# Side-chain swaps in a nanobody against a Cro/C1-type helix-turn-helix protein

The surface this nanobody covers is a patch of helices and loops, mixing aromatic rings, exposed backbone and charged side chains. It belongs to a Cro/C1-type HTH DNA-binding domain-containing protein from Parapedobacter koreensis. Every structure and binding effect described here is computed, not measured.

Target sequence: MIIIFFKSYFYGCDYRQMALKQETLTPLGYYLAKKPVSKSKLGRMTGITKDRVGNLCNNIKSKPTIEEVYLIGLAVDGTYEKLMEYLCDGIELRPESEWDVTNAKEDY

Starting nanobody: DVQLVESGGGLVQPGGSLRLSCAASESLFSYNHMAWYRQGPGEQRELVAVIRYRGKADYADSVKGRFTISRDNAKNMVYLLMSNLRPEDTAVYYCNRLGGNPWGQGTQVTVSS

Numbering is sequential along each chain rather than by an antibody scheme. Every swap is in the binder, and each variant is compared with the parent sequence, the best design up to that point.

## R52F/D58W

Q: In CDR2, Arg52 lies against target Tyr86 and forms a salt bridge with Asp89, while Asp58 hydrogen-bonds to target Tyr30 and pairs with Lys34. Is R52F/D58W predicted to bind worse than the parent sequence?

A: Yes, worse, and it has no reliable docked position. Two charged residues become bulky aromatics together, so neither swap can be blamed alone.

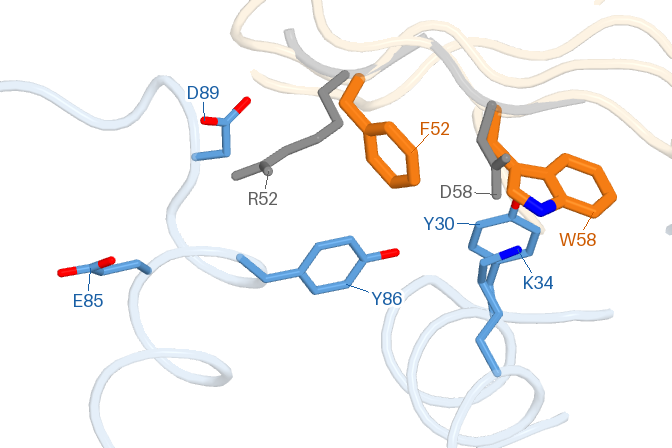
R52F/D58W laid onto the parent's pose near target Tyr30, Lys34, Tyr86 and Asp89, with old side chains gray, new ones orange and target residues blue. Each close-up shows one of several predicted models, with close polar atoms joined by dashes; a bond that most other predictions lack is treated as absent in the text.

## G100S

Q: Gly100 in CDR3 only grazes target Glu23. Is G100S predicted to be beneficial, detrimental or neutral?

A: Detrimental, with no clear binding mode. So faint a contact does not explain this; the loop may need glycine's backbone freedom.

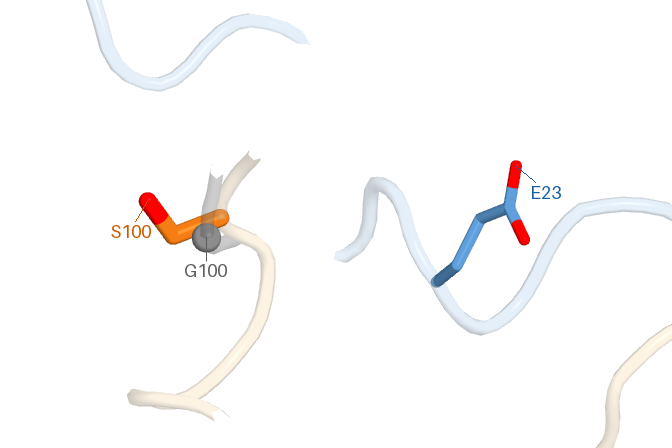
G100S laid onto the parent's pose beside target Glu23.

## Y53L

Q: Tyr53 in CDR2 rests on target Gly90 and hydrogen-bonds to Asp89 through its backbone. Is Y53L a predicted gain in affinity?

A: No, modelled affinity falls and the placement is uncertain. A flat ring may cover the exposed backbone at a glycine better than branched leucine does.

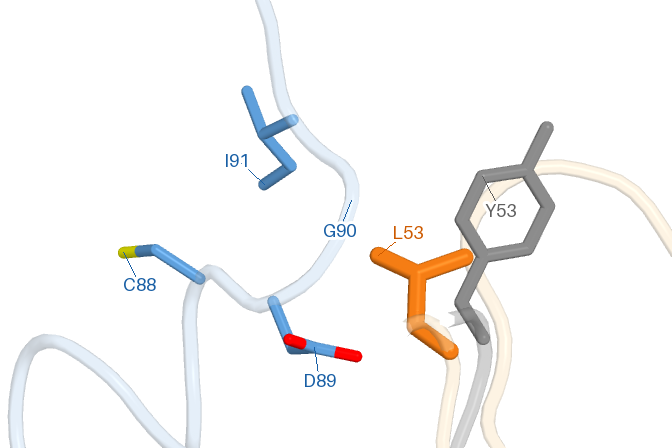
Y53L laid onto the parent's pose near target Asp89, Gly90 and Ile91.

## Y53F/G99N

Q: Tyr53 covers target Gly90, and Gly99 in CDR3 makes a backbone-to-backbone hydrogen bond with target Leu25. Should Y53F/G99N be classed as affinity-enhancing, affinity-reducing or neutral?

A: Affinity-reducing in the prediction, without a dependable pose. Phenylalanine keeps the ring, and a side chain at 99 could obstruct the close backbone approach, but the effects are not separated.

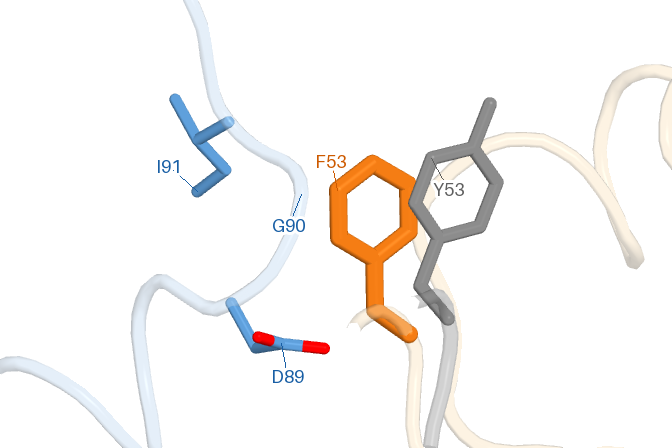
The Y53F swap laid onto the parent's pose near target Asp89, Gly90 and Ile91.

## R54Y/G99R

Q: Arg54 in CDR2 touches target Asp89 and Gly90, bonds to Asp89 through its backbone and pairs with Glu92. Gly99 bonds to target Leu25. Is R54Y/G99R expected to bind worse than the parent sequence?

A: Yes, and no convincing complex emerges. The ring at 54 or the long side chain at 99 could be hard to accommodate.

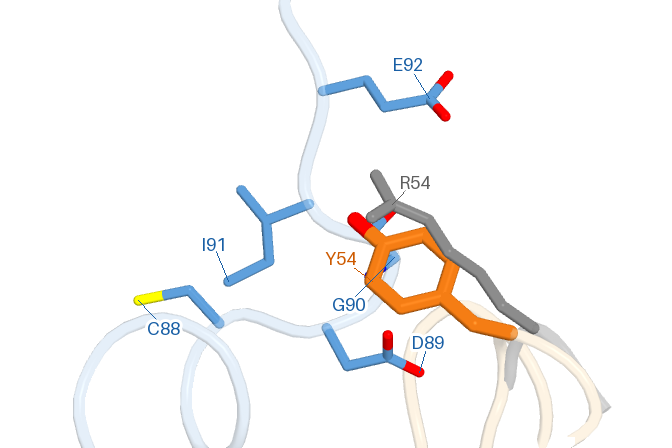
The R54Y swap laid onto the parent's pose near target Asp89, Gly90 and Glu92.

## D58F/L98M

Q: Asp58 engages target Tyr30 and Lys34, and Leu98 in CDR3 sits against target Pro27 and Tyr30. Which label fits D58F/L98M: beneficial, detrimental or neutral?

A: Detrimental, as computed, with the docking unresolved. Phenylalanine cannot make aspartate's polar bonds, which is a plausible cause; methionine's share is unknown.

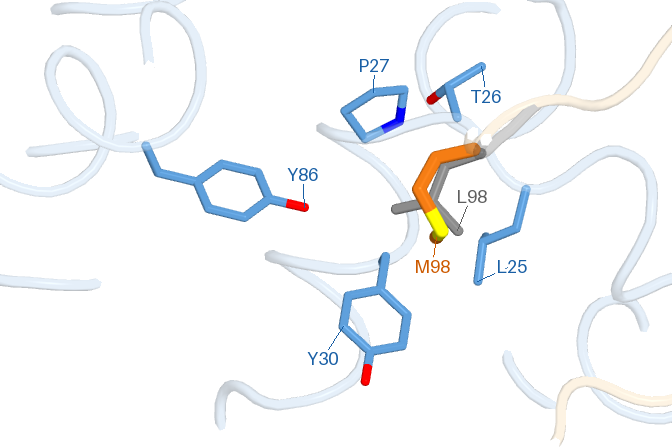
The L98M swap laid onto the parent's pose near target Pro27, Tyr30 and Tyr86.

## D58N

Q: Asp58 accepts a hydrogen bond from target Tyr30 and pairs with Lys34. Does D58N raise predicted affinity?

A: No, it lowers it, and the binder has no trustworthy placement. Asparagine keeps the size and can still hydrogen-bond, so the negative charge facing Lys34 probably matters.

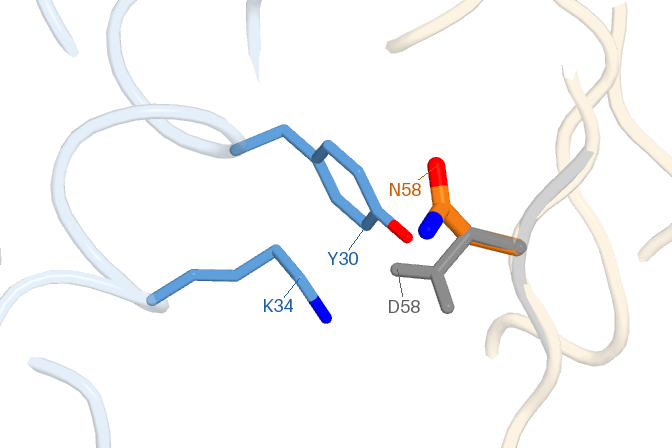
D58N laid onto the parent's pose beside target Tyr30 and Lys34.

## Y53R/G99R

Q: Tyr53 lies on target Gly90, and Gly99 meets the backbone of target Leu25. Is Y53R/G99R modelled as affinity-enhancing, affinity-reducing or neutral?

A: Affinity-reducing, with no well-defined pose. Every variant replacing Gly99 fares worse, suggesting little room there, although each also carries another swap.

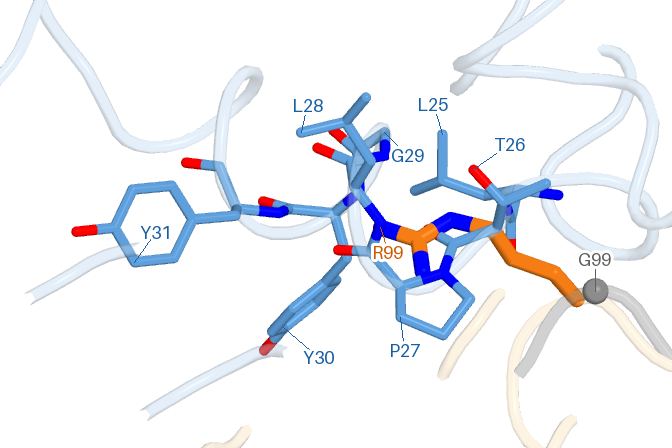
The G99R swap laid onto the parent's pose near target Leu25, Pro27 and Tyr30.

## Y53E/R54N

Q: Tyr53 and Arg54 both contact target Asp89 and Gly90, and Arg54 also reaches Glu92. Is Y53E/R54N predicted to bind worse than the parent sequence?

A: Yes, and its position on the target is unsettled. Trading a ring for a negative charge beside an acidic loop may be unfavorable, though R54N could contribute.

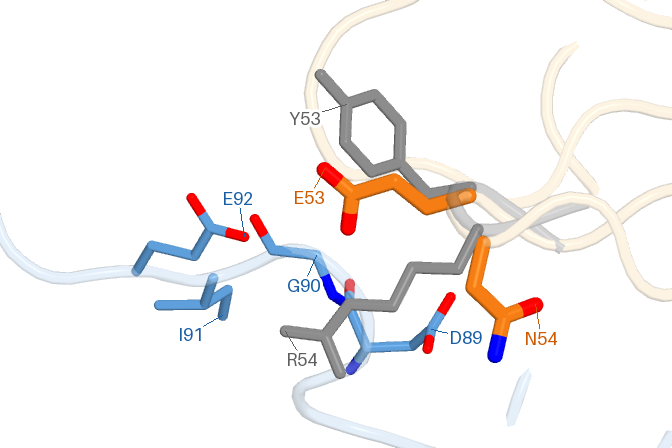
Y53E/R54N laid onto the parent's pose near target Asp89, Gly90 and Glu92.

## R52S

Q: Arg52 leans on target Tyr86 and Asp89 and forms a salt bridge with the latter. Is the computed effect of R52S beneficial, detrimental or neutral?

A: Beneficial, and this variant becomes the parent sequence. Ser52 hydrogen-bonds to Asp89, the pose shifts, and binder His33 no longer packs against Asp89. A short hydroxyl side chain seems to fit this aspartate better than a long cation, even at the cost of a salt bridge.

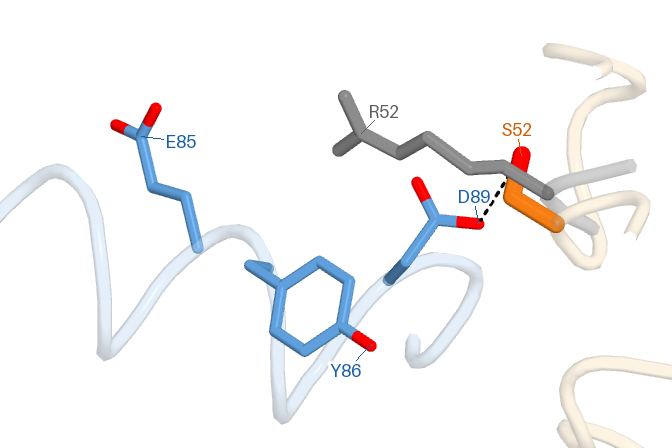
R52S beside target Glu85, Tyr86 and Asp89.

## Y53L with Ser52 in place

Q: In the new parent sequence, Tyr53 still rests on target Gly90 with its backbone bonded to Asp89. Is Y53L a predicted gain in affinity here?

A: No, modelled affinity drops. Leu53 touches Asp89 and Gly90, but the backbone bond disappears, the pose moves, and binder Tyr31 loses contact with Gly90. Tyrosine probably helps seat the loop so that this bond can form.

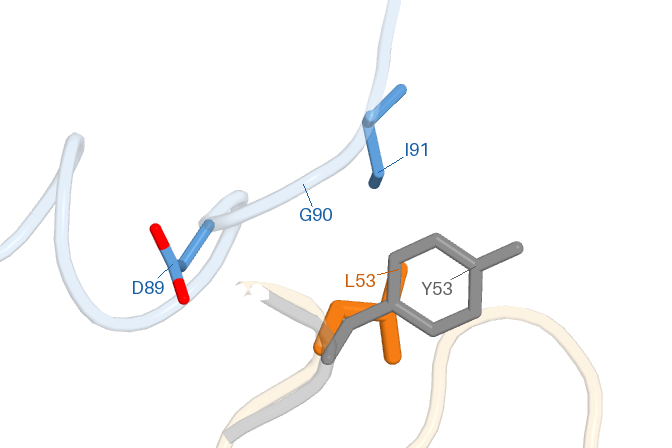
Y53L beside target Asp89, Gly90 and Ile91.

## V50Y/D58Y

Q: In CDR2, Val50 now touches target Tyr11 and Tyr30, while Asp58 touches Tyr11 and bonds to Tyr30 and Lys34. Is V50Y/D58Y predicted to be affinity-enhancing, affinity-reducing or neutral?

A: Strongly affinity-reducing, and no credible pose is found. Two added rings may crowd target Tyr30 just as the charge facing Lys34 is removed.

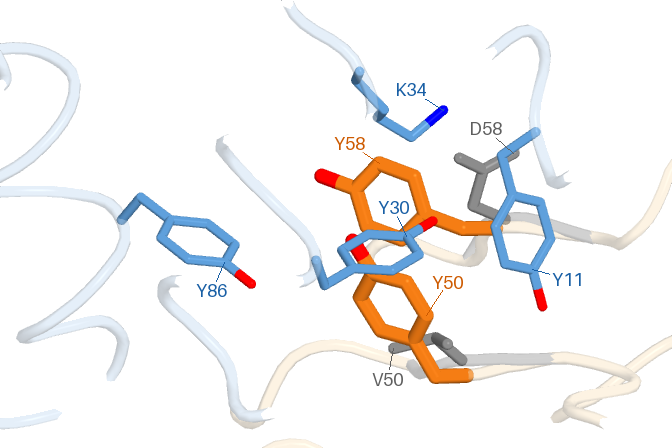
V50Y/D58Y laid onto the parent's pose near target Tyr11, Tyr30 and Lys34.

## R54S

Q: Arg54 now lies against target Asp89 and Gly90, with its backbone bonded to Asp89. Is R54S expected to bind worse than the parent sequence?

A: No, it is predicted to bind better, and it joins R52S in the parent sequence. The pose shifts, and Ser54 keeps the backbone bond while adding one from its hydroxyl to Asp89. The likely advantage is a small donor that reaches the carboxylate from close by.

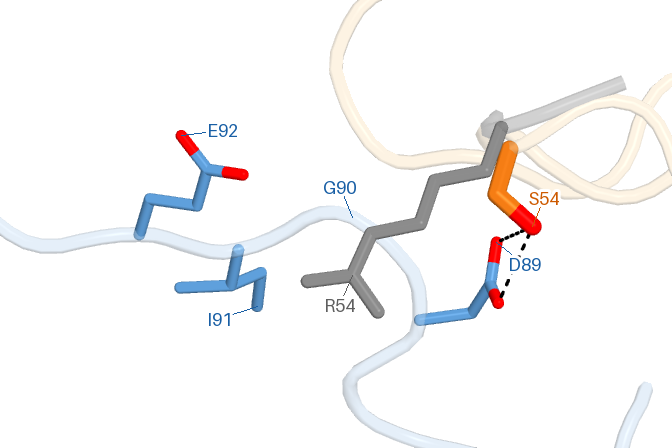
R54S near target Asp89, Gly90 and Glu92.

## L28I/S52T

Q: Leu28 in CDR1 has no lasting contact with the target, and Ser52 touches and hydrogen-bonds to target Asp89. Does the prediction make L28I/S52T beneficial, detrimental or neutral?

A: Neutral, so the parent sequence stays. Ile28 remains out of contact, and Thr52 preserves serine's interactions, presumably because it keeps the hydroxyl. Binder His33 gains contact with target Pro27 and a hydrogen bond to the Tyr86 backbone, without a net benefit.

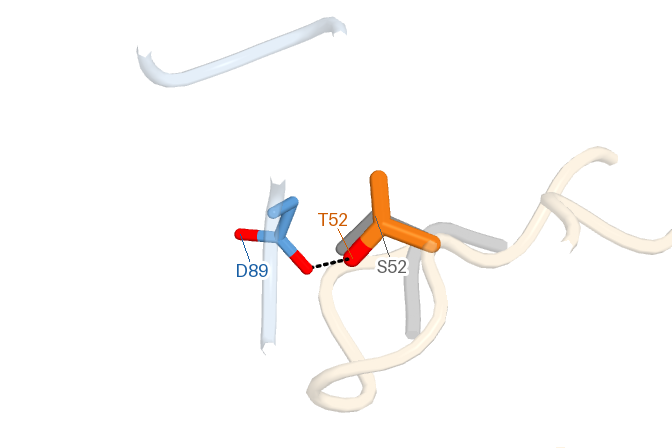
The S52T swap beside target Asp89.

## K56R

Q: Lys56 in CDR2 makes no consistent contact with the target. Is K56R a predicted gain in affinity?

A: No, computed affinity is about unchanged, and lysine stays. Arg56 only brushes target Asp89, so exchanging one flexible cation for another apparently adds little.

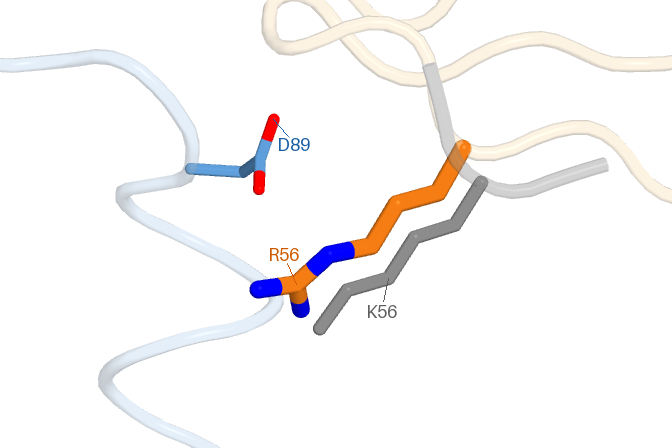
K56R near target Asp89.

## S30R/H33F

Q: In CDR1, binder Ser30 has no regular target contact, and His33 lies against target Tyr86. Is S30R/H33F modelled as affinity-enhancing, affinity-reducing or neutral?

A: Affinity-enhancing, and both swaps enter the parent sequence. The pose shifts and Phe33 contacts target Pro27 as well as Tyr86, while Arg30 stays clear of the target. A nonpolar ring plausibly suits that proline and tyrosine, but no variant isolates its contribution.

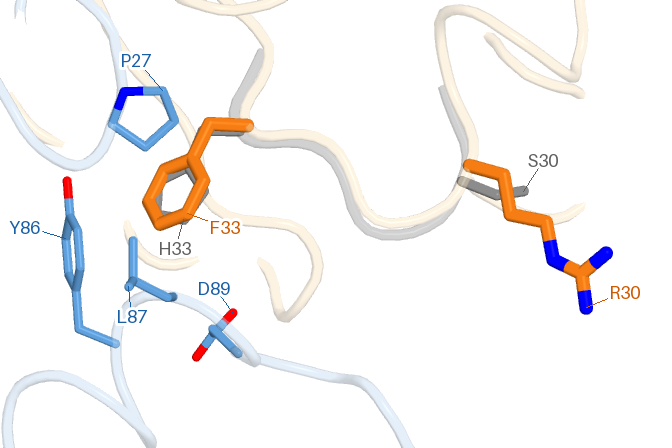
S30R/H33F with target Pro27, Tyr86 and Asp89.

## Y31F/D58Y

Q: Binder Tyr31 in CDR1 touches target Ile91. Asp58 touches and hydrogen-bonds to target Tyr30 and pairs with Lys34. Is Y31F/D58Y predicted to bind worse than the parent sequence?

A: Yes, worse. Phe31 still touches Ile91 and Tyr58 still touches Tyr30, but both polar bonds at 58 vanish, as does the backbone bond from binder Tyr53 to target Asp89. Losing the aspartate is the likelier cause, given D58N, though Y31F is not tested alone.

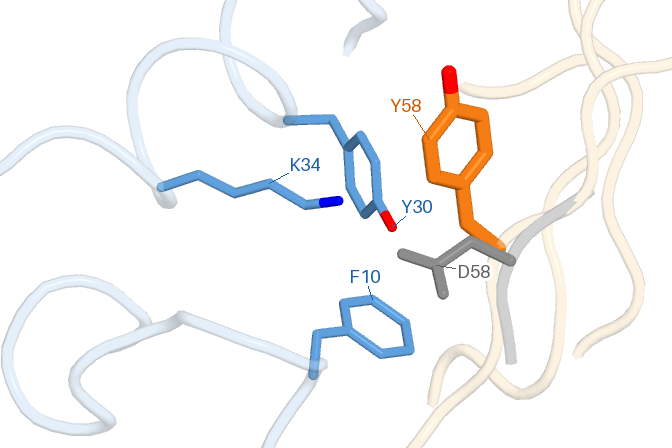
The D58Y swap near target Phe10, Tyr30 and Lys34.

## The resulting nanobody

The best design overall is S30R/H33F/R52S/R54S. It is predicted to bind far better than the start, and its interface is modelled with confidence.

Final sequence: DVQLVESGGGLVQPGGSLRLSCAASESLFRYNFMAWYRQGPGEQRELVAVISYSGKADYADSVKGRFTISRDNAKNMVYLLMSNLRPEDTAVYYCNRLGGNPWGQGTQVTVSS

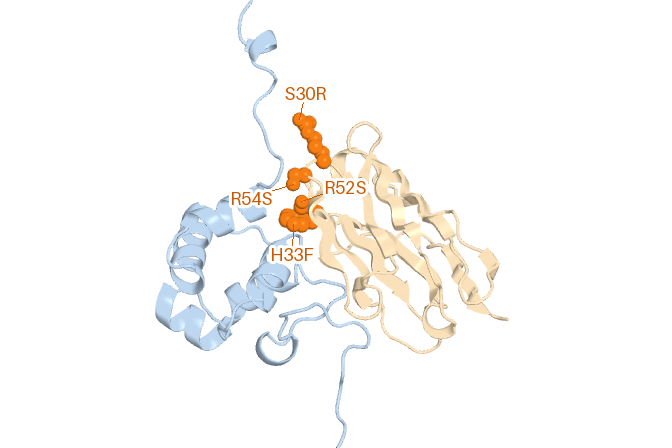
The whole final complex, with the target pale blue, the binder pale orange and the side chains that differ from the start as orange spheres.

## What this target wants from a binder

Around target Asp89, the predictions favor small hydroxyl side chains over arginine: serine at binder positions 52 and 54, with threonine apparently tolerated at 52. Backbone bonds from 53 and 54 and, in the final model, a salt bridge from Lys56 complete the hold on that aspartate. Tyrosine is favored at 53, over target Gly90, while binder Tyr31 covers Ile91.

Against target Pro27, Tyr30 and Tyr86, the favored design presents nonpolar side chains: Phe33 (introduced together with Arg30), Val50, Leu98 and framework Leu47. Beside them, the predictions favor aspartate at 58, facing target Tyr30 and Lys34. Binder Gly99 bonds to the target Leu25 backbone, and framework Tyr37, Arg45 and Trp103 surround target Glu23, though those three are never varied.

The predictions argue against removing the charge at 58, putting leucine at 53 or putting serine at 100. With less certainty, because the swaps come in pairs, they also disfavor a side chain at 99 and bulky aromatics at 50, 52 or 54.